User: The target is a diguanylate cyclase from Alicyclobacillus.

Target sequence: MLEAYVRFLQRLAQGASWRDAHMQFWLDMRAFGVEVETPDGVFERGVTTGSPAWKSLLRVRELPCADGLYRVYFRGDPTPEEEQAVEFVLAADSLLHDHERLKQEATHDPLTGCLNRKGLQEWFERRQRRYNNLEFVLVLMDFDKFKCLNDTQGHAKGDEALCAIAQALQAEKRASDVLARLGGDEFVLIFEACACHEGMVDRLRQLKARLPLEQYGLDITFGTACFPKHGETLEQLLAHADLHLYHGKHRGGGEIVWGDSAHGGA

Starting minibinder sequence: MSVDEIADKAVEIFERGDIEELERFLSQFFGSKAQKIIFLLQRFGKDFNREELKKLVKEIGEFIFKLLRELQ

Predicted complex (target, then binder):
């Protein structure tokens, strides 16, 4: 009995997913099987897997958890040990749900729902542990005349514009791409698995044309950096893109700045 | 203080029945998540012997520290 609880907690601490650790816990508690219905599908473990006949012969215990409805299959009457295990699992589920909520609050921009700077850094660190040799293009974006929008129409209108732009960027990016807001009117878009090629300029022009800029009297300047060509750390890539952004804004704004001149000439 | 030492002390306080002291002690290490440890001790305290409770609290504590490190 205790060993099942200990193994469950150890799996979670070692990075197992909630679903995998939770399902295995019930098998360690000698359930015949366990299944869960999630938005991504139905997952099953144990002797009841794929067997409606087995499931019809057993007592089912349903557990509503944050990730789905679990069904656990037992033989015989409910036991005090079963009730304790249910209470433990629901307490652990609540703990993880509260943690995921706090983590979301720590890694996302509350106005736009994009990643914040911390969330972007954590994404980069995870990526580098998994796919450190794949290229990507980082695009730093800054909106021209954003201060003017705030000064003439108020900060509520500026916030509306940021949300509308974030929504448009979310709609235009691929699921594998990454969007962050670093603060103020600065956004970062990462094009995953994307080679450092001049064709990106045309892609950024097309992206710009789809943003609600004219509606708010705004324009946008892009500064770019390519991993790993322009840096091996997020800080280096942002610094490279920021120099491009600075040069574009000093040429009157509304520019897409691409190439090596800012860092290559140093 | 190690999680082993925290677990040893937590179970000692729990066995004395001083839930207020237990909350104060655990909160300095786990913050608001201390309530989950207290709930589990109260629910399982009569079903496990002292060494089993210490092991359970140790594993819960390790898991909670992993979560807290994820928040910085």
């Amino acid at each position: 009995m205790l060993e099942a609880y200990v193994r469950f907690l150890q799996r979670l601490a070692q990075g197992a997913s909630w679903r995998d650790a939770h399902m295995q816990f019930w098998l360690d508690m000698r359930a015949f099987g366990v299944e869960v219905e999630t938005p991504d599908g139905v997952f099953e473990r144990g002797v009841t897997t794929g067997s409606p006949a087995w499931k019809s012969l057993l007592r089912v215990r349903e557990l509503p958890c944050a990730d789905g409805l679990y069904r656990v299959y037992f033989r015989g009457d409910p036991t005090p040990e079963e009730e304790q295990a249910v209470e433990f699992v629901l307490a652990a589920d609540s703990l993880l749900h509260d943690h995921e909520r706090l983590k979301q609050e720590a890694t996302h921009d509350p106005l736009t729902g994009c990643l914040n700077r911390k969330g972007l850094q954590e994404w980069f660190e995870r990526r580098q542990r998994r796919y450190n040799n794949l290229e990507f293009v980082l695009v730093l974006m800054d909106f021209d005349k954003f201060k003017c929008l705030n000064d003439t129409q108020g900060h509520a209108k500026g916030d509306e514009a940021l949300c509308a732009i974030a929504q448009a960027l979310q709609a235009e990016k691929r699921a594998s791409d990454v969007l962050a807001r670093l603060g103020g009117d600065e956004f970062v878009l990462i094009f995953e698995a994307c080679a450092c090629h001049e064709g990106m300029v045309d892609r950024l022009r097309q992206l710009k044309a789809r943003l609600p800029l004219e509606q708010y009297g705004l324009d946008i300047t892009f500064g770019t950096a390519c991993f790993p060509k322009h840096g091996e750390t997020l800080e280096q890539l942002l610094a490279h893109a920021d120099l491009h952004l600075y040069h574009g804004k000093h040429r009157g704004g509304g520019e897409i700045v691409w190439g090596d001149s800012a860092h290559g000439g140093a | 203080m190690s999680v082993d030492e925290i677990a040893d002390k937590a179970v000692e306080i729990f066995e004395r029945g001083d839930i207020e002291e237990l909350e104060r002690f655990l909160s300095q290490f786990f913050g608001s998540k201390a309530q989950k440890i207290i709930f589990l001790l109260q629910r399982f305290g009569k079903d496990f012997n002292r060494e089993e409770l210490k092991k359970l609290v140790k594993e819960i504590g390790e898991f909670i520290f992993k979560l807290l490190r994820e928040l910085q």

Reply: Every binding outcome here is a prediction drawn from scoring a modeled interface, so structures and outcomes alike are computed, not measured.

User: The first design makes L67->Y in the binder's helix 4, where the leucine rests against target L95 and H99. What happens?

Reply: Computed binding goes down sharply, and the starting design remains the current lead. The variant has no reliable placement on the target, so its contacts are unknown. A tyrosine ring may be too bulky for the space beside that target helix.

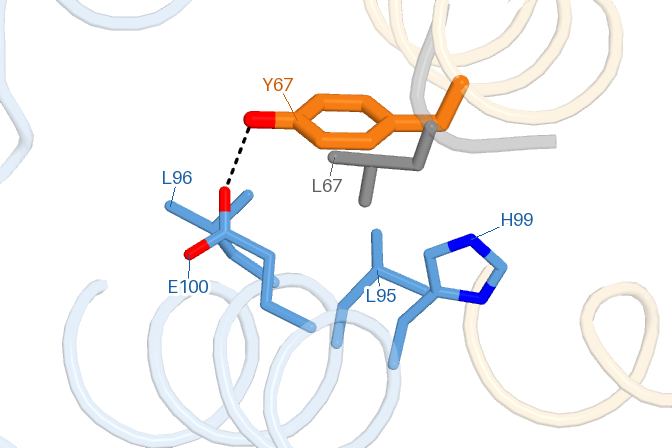
Binder L67->Y is shown with the old side chain in gray, the new one in orange, and target L95, L96, H99 and E100 in blue. In every panel, a dashed line is a polar contact in that particular model; the discussion ignores those that don't recur across predictions.

User: Near the end of the same helix, binder L71 touches target H99, L102 and K103. What about L71->W?

Reply: This mutation is expected to hurt, so L71 stays. The modeled complex is too uncertain to show where tryptophan goes, but its broad, rigid ring may fit poorly where the branched leucine sits.

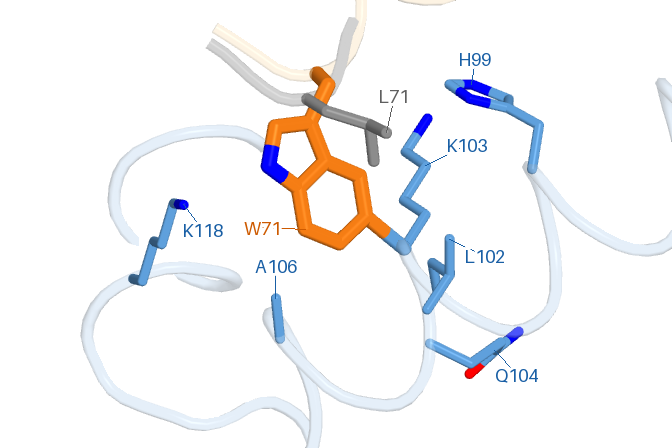
Binder L71->W appears with target residues including H99, L102, K103 and K118.

User: In helix 3, binder K36 hydrogen-bonds to target S94 and lies against L95. How does K36->E fare?

Reply: It scores far below the current lead and is dropped. No dependable binding arrangement emerges. Glutamate reverses the charge and shortens the nonpolar stem, so it may cover target L95 less well and be repelled by nearby target D98.

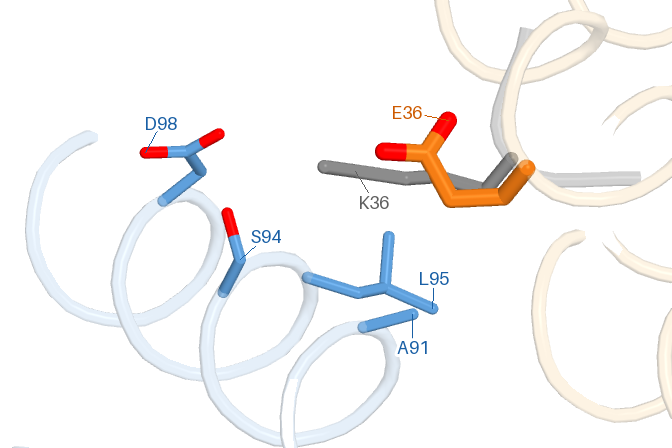
Binder K36->E is drawn beside target A91, S94, L95 and D98.

User: Binder E59, in helix 4, contacts target V6, L9 and Q10, with a hydrogen bond to Q10. What does E59->D do?

Reply: It is predicted to be very damaging, leaving the current lead in place. There are no trustworthy new contacts to inspect. Aspartate keeps the charge but is a carbon shorter, which could leave it out of reach of target Q10 and close to nonpolar V6 and L9.

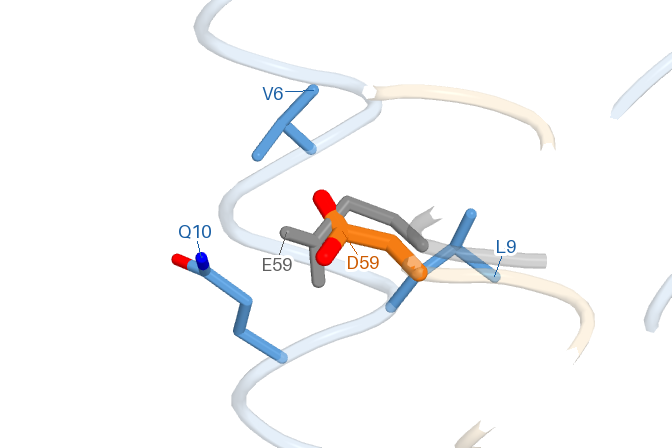
Binder E59->D is shown with target V6, L9 and Q10.

User: Farther along helix 4, binder E70 hydrogen-bonds to target H99. And E70->Q?

Reply: Computed binding falls a long way, so E70 is kept. The prediction does not settle on a bound position. Glutamine has a similar size and can still hydrogen-bond, which suggests that the negative charge matters, perhaps because target K103 is close.

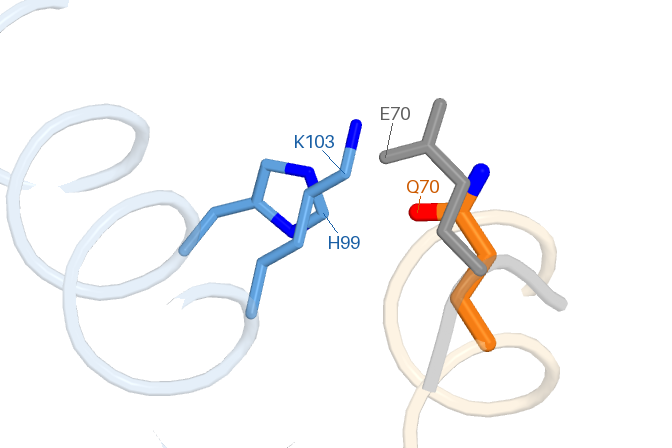
Binder E70->Q appears next to target H99 and K103.

User: Back at binder L67, which touches target L95 and H99, what is predicted for L67->R?

Reply: The design scores far below the current lead and is set aside. Its docking is uncertain, but a long, positively charged side chain plausibly suits this partly hydrophobic patch poorly.

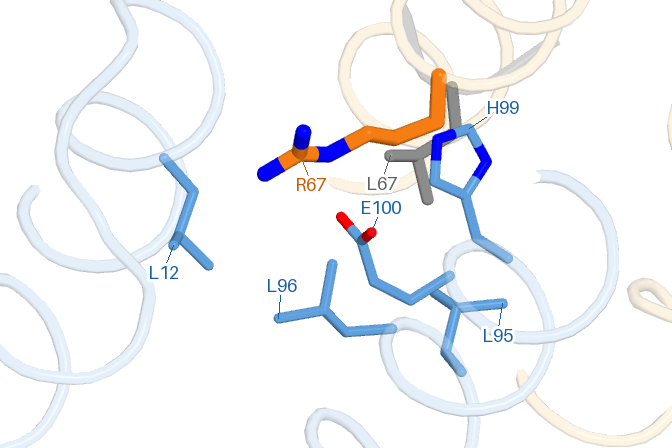
Binder L67->R is drawn among target L12, L95, L96, H99 and E100.

User: Binder I60, also in helix 4, sits against target L9. How does I60->A compare?

Reply: Computed binding goes up greatly, and this design becomes the current lead. A60 only grazes target L9. Elsewhere, binder F39 gains contact with target E87, and binder R43 gains a backbone hydrogen bond with target Q84. Binder K36 loses its hydrogen bond to target S94, and binder D47 keeps its hydrogen bond to target Q84 but no longer nestles against it. These shifts suggest that removing bulk lets the binder's helices seat better.

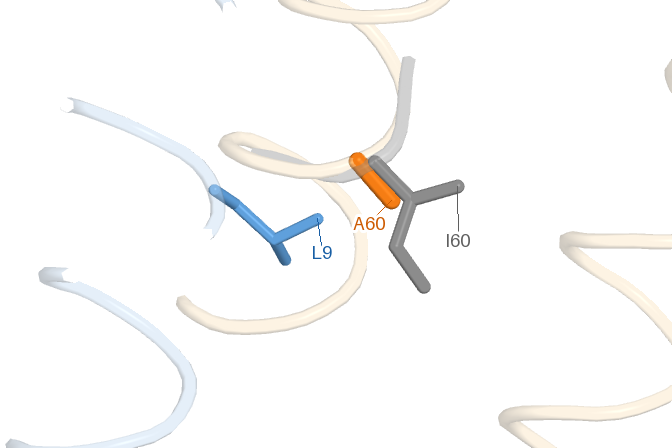
Binder I60->A is shown opposite target L9.

User: With A60 carried forward, binder L67 touches target L95, L96 and H99. What about L67->F?

Reply: That is expected to hurt badly, and leucine stays. No credible complex is predicted. Phenylalanine is hydrophobic and lacks tyrosine's hydroxyl, so size or shape is the likeliest problem it shares with tyrosine and arginine here.

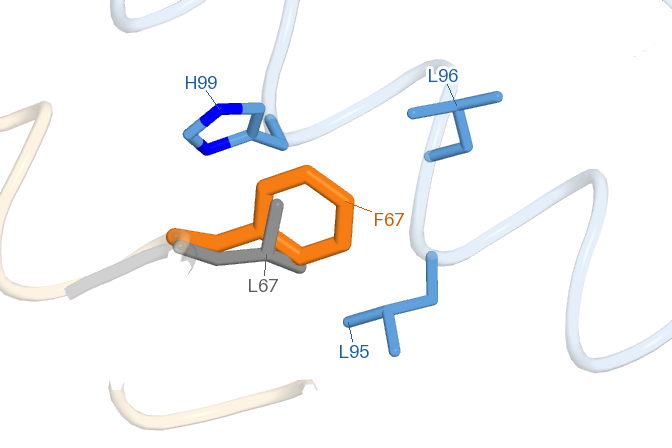
Binder L67->F appears with target L95, L96 and H99.

User: Binder D47, at the end of helix 3, has that hydrogen bond to target Q84. What follows from D47->Y?

Reply: Computed binding drops steeply, so the current lead keeps D47. The variant's own contacts cannot be read reliably. Losing a short hydrogen-bond acceptor could be responsible, as could adding a large ring where the helix ends.

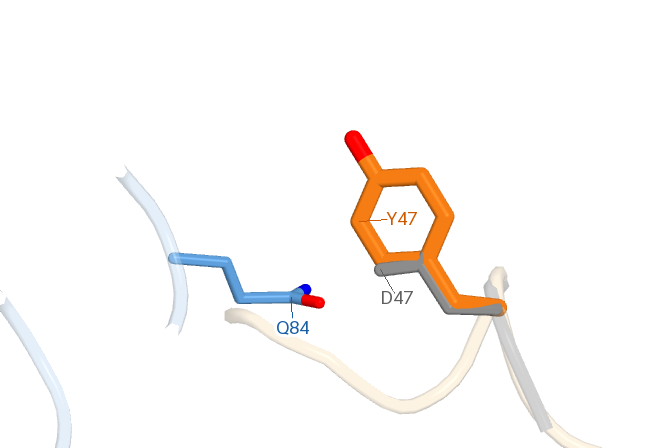
Binder D47->Y is shown near target Q84, with the variant laid onto the earlier design's pose.

User: In helix 3, binder F39 lies against target E87 and A91. How does F39->W do?

Reply: It scores above the current lead and takes its place, now carrying A60 and W39. Tryptophan keeps those contacts and also reaches target F88. The larger ring probably covers more of this helix's nonpolar face.

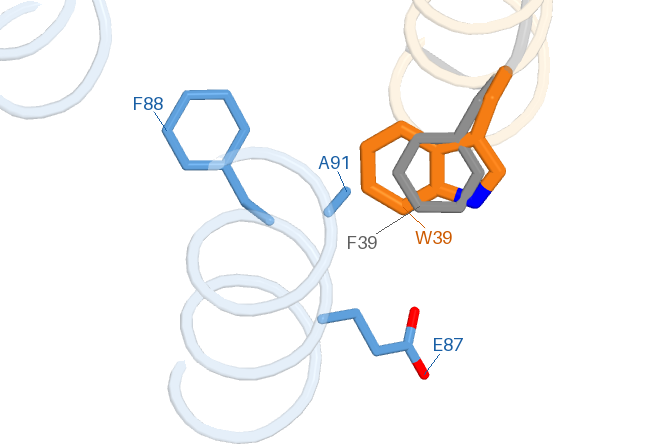
Binder F39->W is drawn with target E87, F88 and A91.

User: One turn along, binder R43 touches target Q84 and forms a salt bridge with E87. What does R43->L change?

Reply: Computed binding holds about level, and the current lead keeps arginine. Leucine contacts target Q84 and F88 and has a backbone hydrogen bond with Q84, while binder F63 loses contact with target L95. New hydrophobic contact may offset the missing salt bridge.

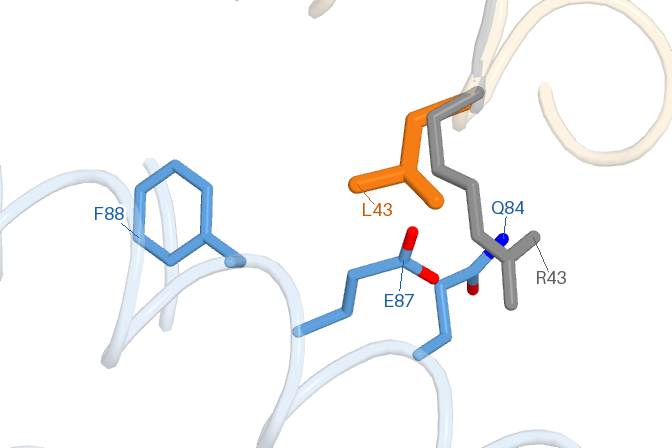
Binder R43->L appears beside target Q84, E87 and F88.

User: The next design combines K36->F and E59->A. Binder K36 now touches target L95, while binder E59 contacts target V6, L9 and Q10 and hydrogen-bonds to Q10. What is the result?

Reply: The pair is predicted to be advantageous, and both mutations join the current lead. F36 reaches target L9, A91, A92 and L95, spanning both target helices. A59 keeps target V6 and L9 but gives up Q10, and binder K55 loses its salt bridge to target E3 and its contact with V6.

Phenylalanine may fill a hydrophobic groove, and alanine may suit its nonpolar neighbors where a short, charged aspartate does not. Neither mutation is tested alone, so neither can take the credit.

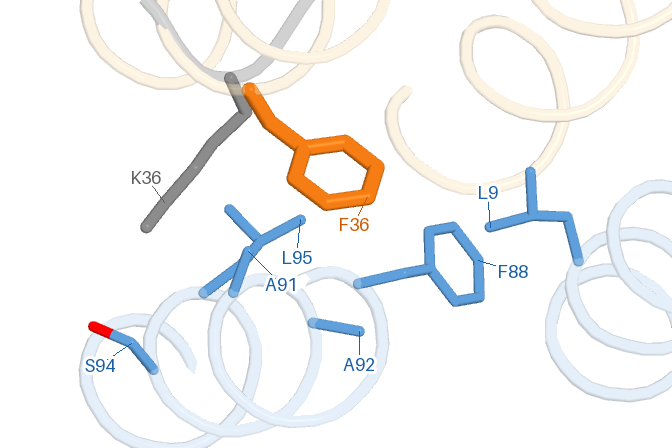
Binder K36->F is shown with target L9, F88, A91, A92, S94 and L95.

User: Binder L56, in helix 4, makes only glancing contact with target L2, Y5, V6 and L9. What about L56->F?

Reply: It is predicted to be tolerated, with no clear gain, so L56 stays. The ring makes fuller contact with target L2, Y5 and L9 and reaches F88. Those added contacts do not explain the flat result.

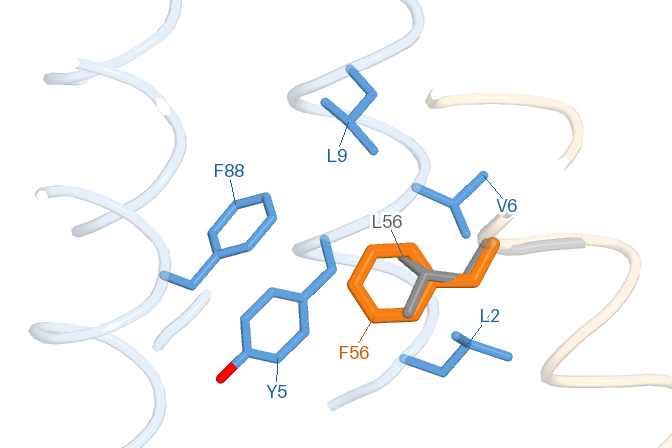
Binder L56->F is drawn among target L2, Y5, V6, L9 and F88.

User: Binder W39 touches target E87, F88 and A91. What happens on reversing it, W39->F, in the current lead?

Reply: The design scores about the same, and W39 is retained. Phenylalanine now reaches the same target residues, F88 included, and binder R43 lies more closely against target E87. Tryptophan's earlier advantage seems to depend on the surrounding sequence, fading once F36 and A59 are present.

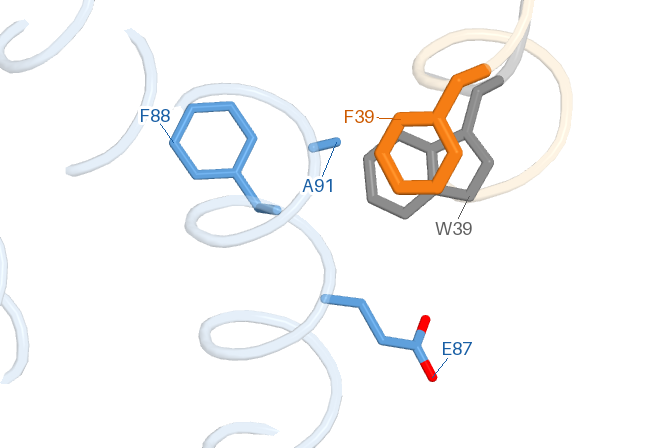
Binder W39->F appears with target E87, F88 and A91.

User: Binder R43 still contacts target Q84 and pairs its charge with E87. How does R43->M fare?

Reply: Computed binding is essentially unchanged, so the current lead stands. Methionine lies along target Q84 and E87 without a salt bridge. Together with the leucine result, this suggests that nonpolar contact can stand in for the charge here.

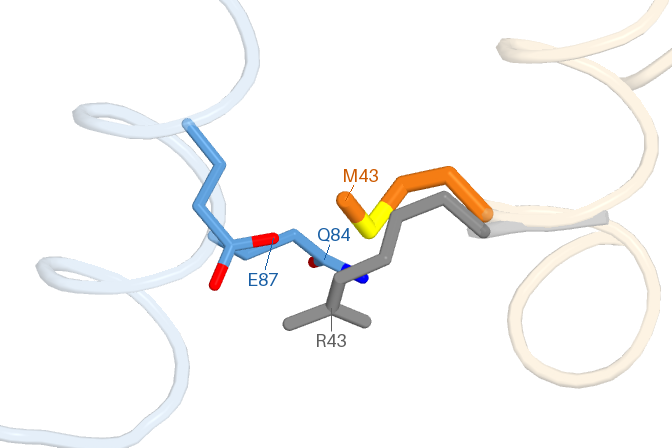
Binder R43->M is shown next to target Q84 and E87.

User: In the current lead, binder L67 rests on target L95 and H99. What does L67->S do?

Reply: It scores roughly level with the current lead and is not carried forward. Serine makes no lasting target contact. Binder F36 gains target F88 and L96 but loses L9, and binder W39 gains target L95. Binder K33 slips off target L95, and binder R43 no longer rests on target Q84. This rearrangement may compensate for the lost leucine. Position 67 appears to accept less bulk more readily than more, although the larger residues are tested in earlier backgrounds.

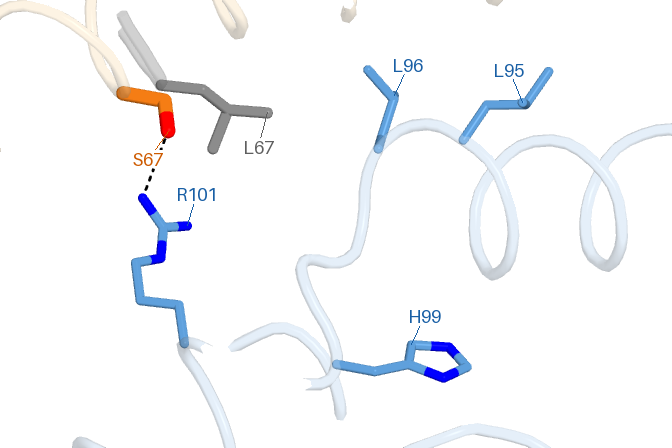
Binder L67->S is drawn with target L95, L96, H99 and R101.

User: Which design ranks highest overall?

Reply: The one with K36->F, F39->W, E59->A and I60->A. Its computed binding is far above the starting design's, and its interface is predicted with confidence.

Its sequence: MSVDEIADKAVEIFERGDIEELERFLSQFFGSKAQFIIWLLQRFGKDFNREELKKLVKAAGEFIFKLLRELQ

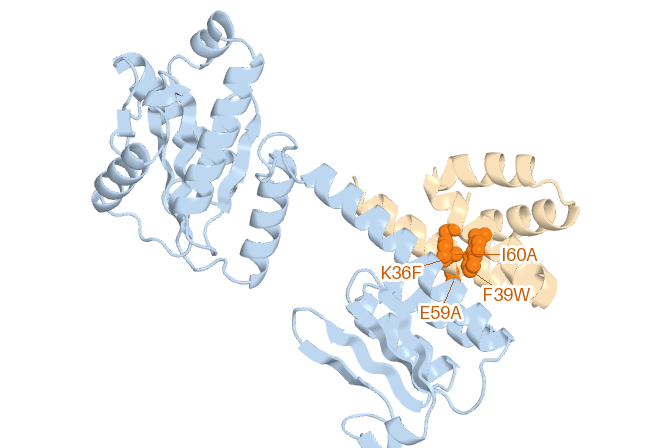
The whole final complex shows the target in pale blue and the binder in pale orange, with side chains that differ from the start as orange spheres.

User: What does this target want from a binder?

Reply: The predictions favor a hydrophobic face laid across two target helices. From binder helix 3, aromatic F36 reaches target L9, A91, A92 and L95, either tryptophan or phenylalanine at 39 covers target E87, F88 and A91, and binder L40 and F44 also meet target F88. From helix 4, F63 meets target L12, A13 and L95, though 40, 44 and 63 are never varied. Opposite target L9, small alanine is strongly favored over isoleucine at binder 60, and alanine at 59 is favored in combination with F36.

Toward the edges, the predictions favor binder D47 by target Q84, negatively charged binder E70 by target H99 and K103, and leucine at binder 71. Binder 43 accepts arginine, leucine or methionine, 56 accepts leucine or phenylalanine, and 67 accepts leucine or serine. They disfavor glutamate at 36, tyrosine at 47, aspartate at 59, glutamine at 70, and side chains bulkier than leucine at 67 or 71.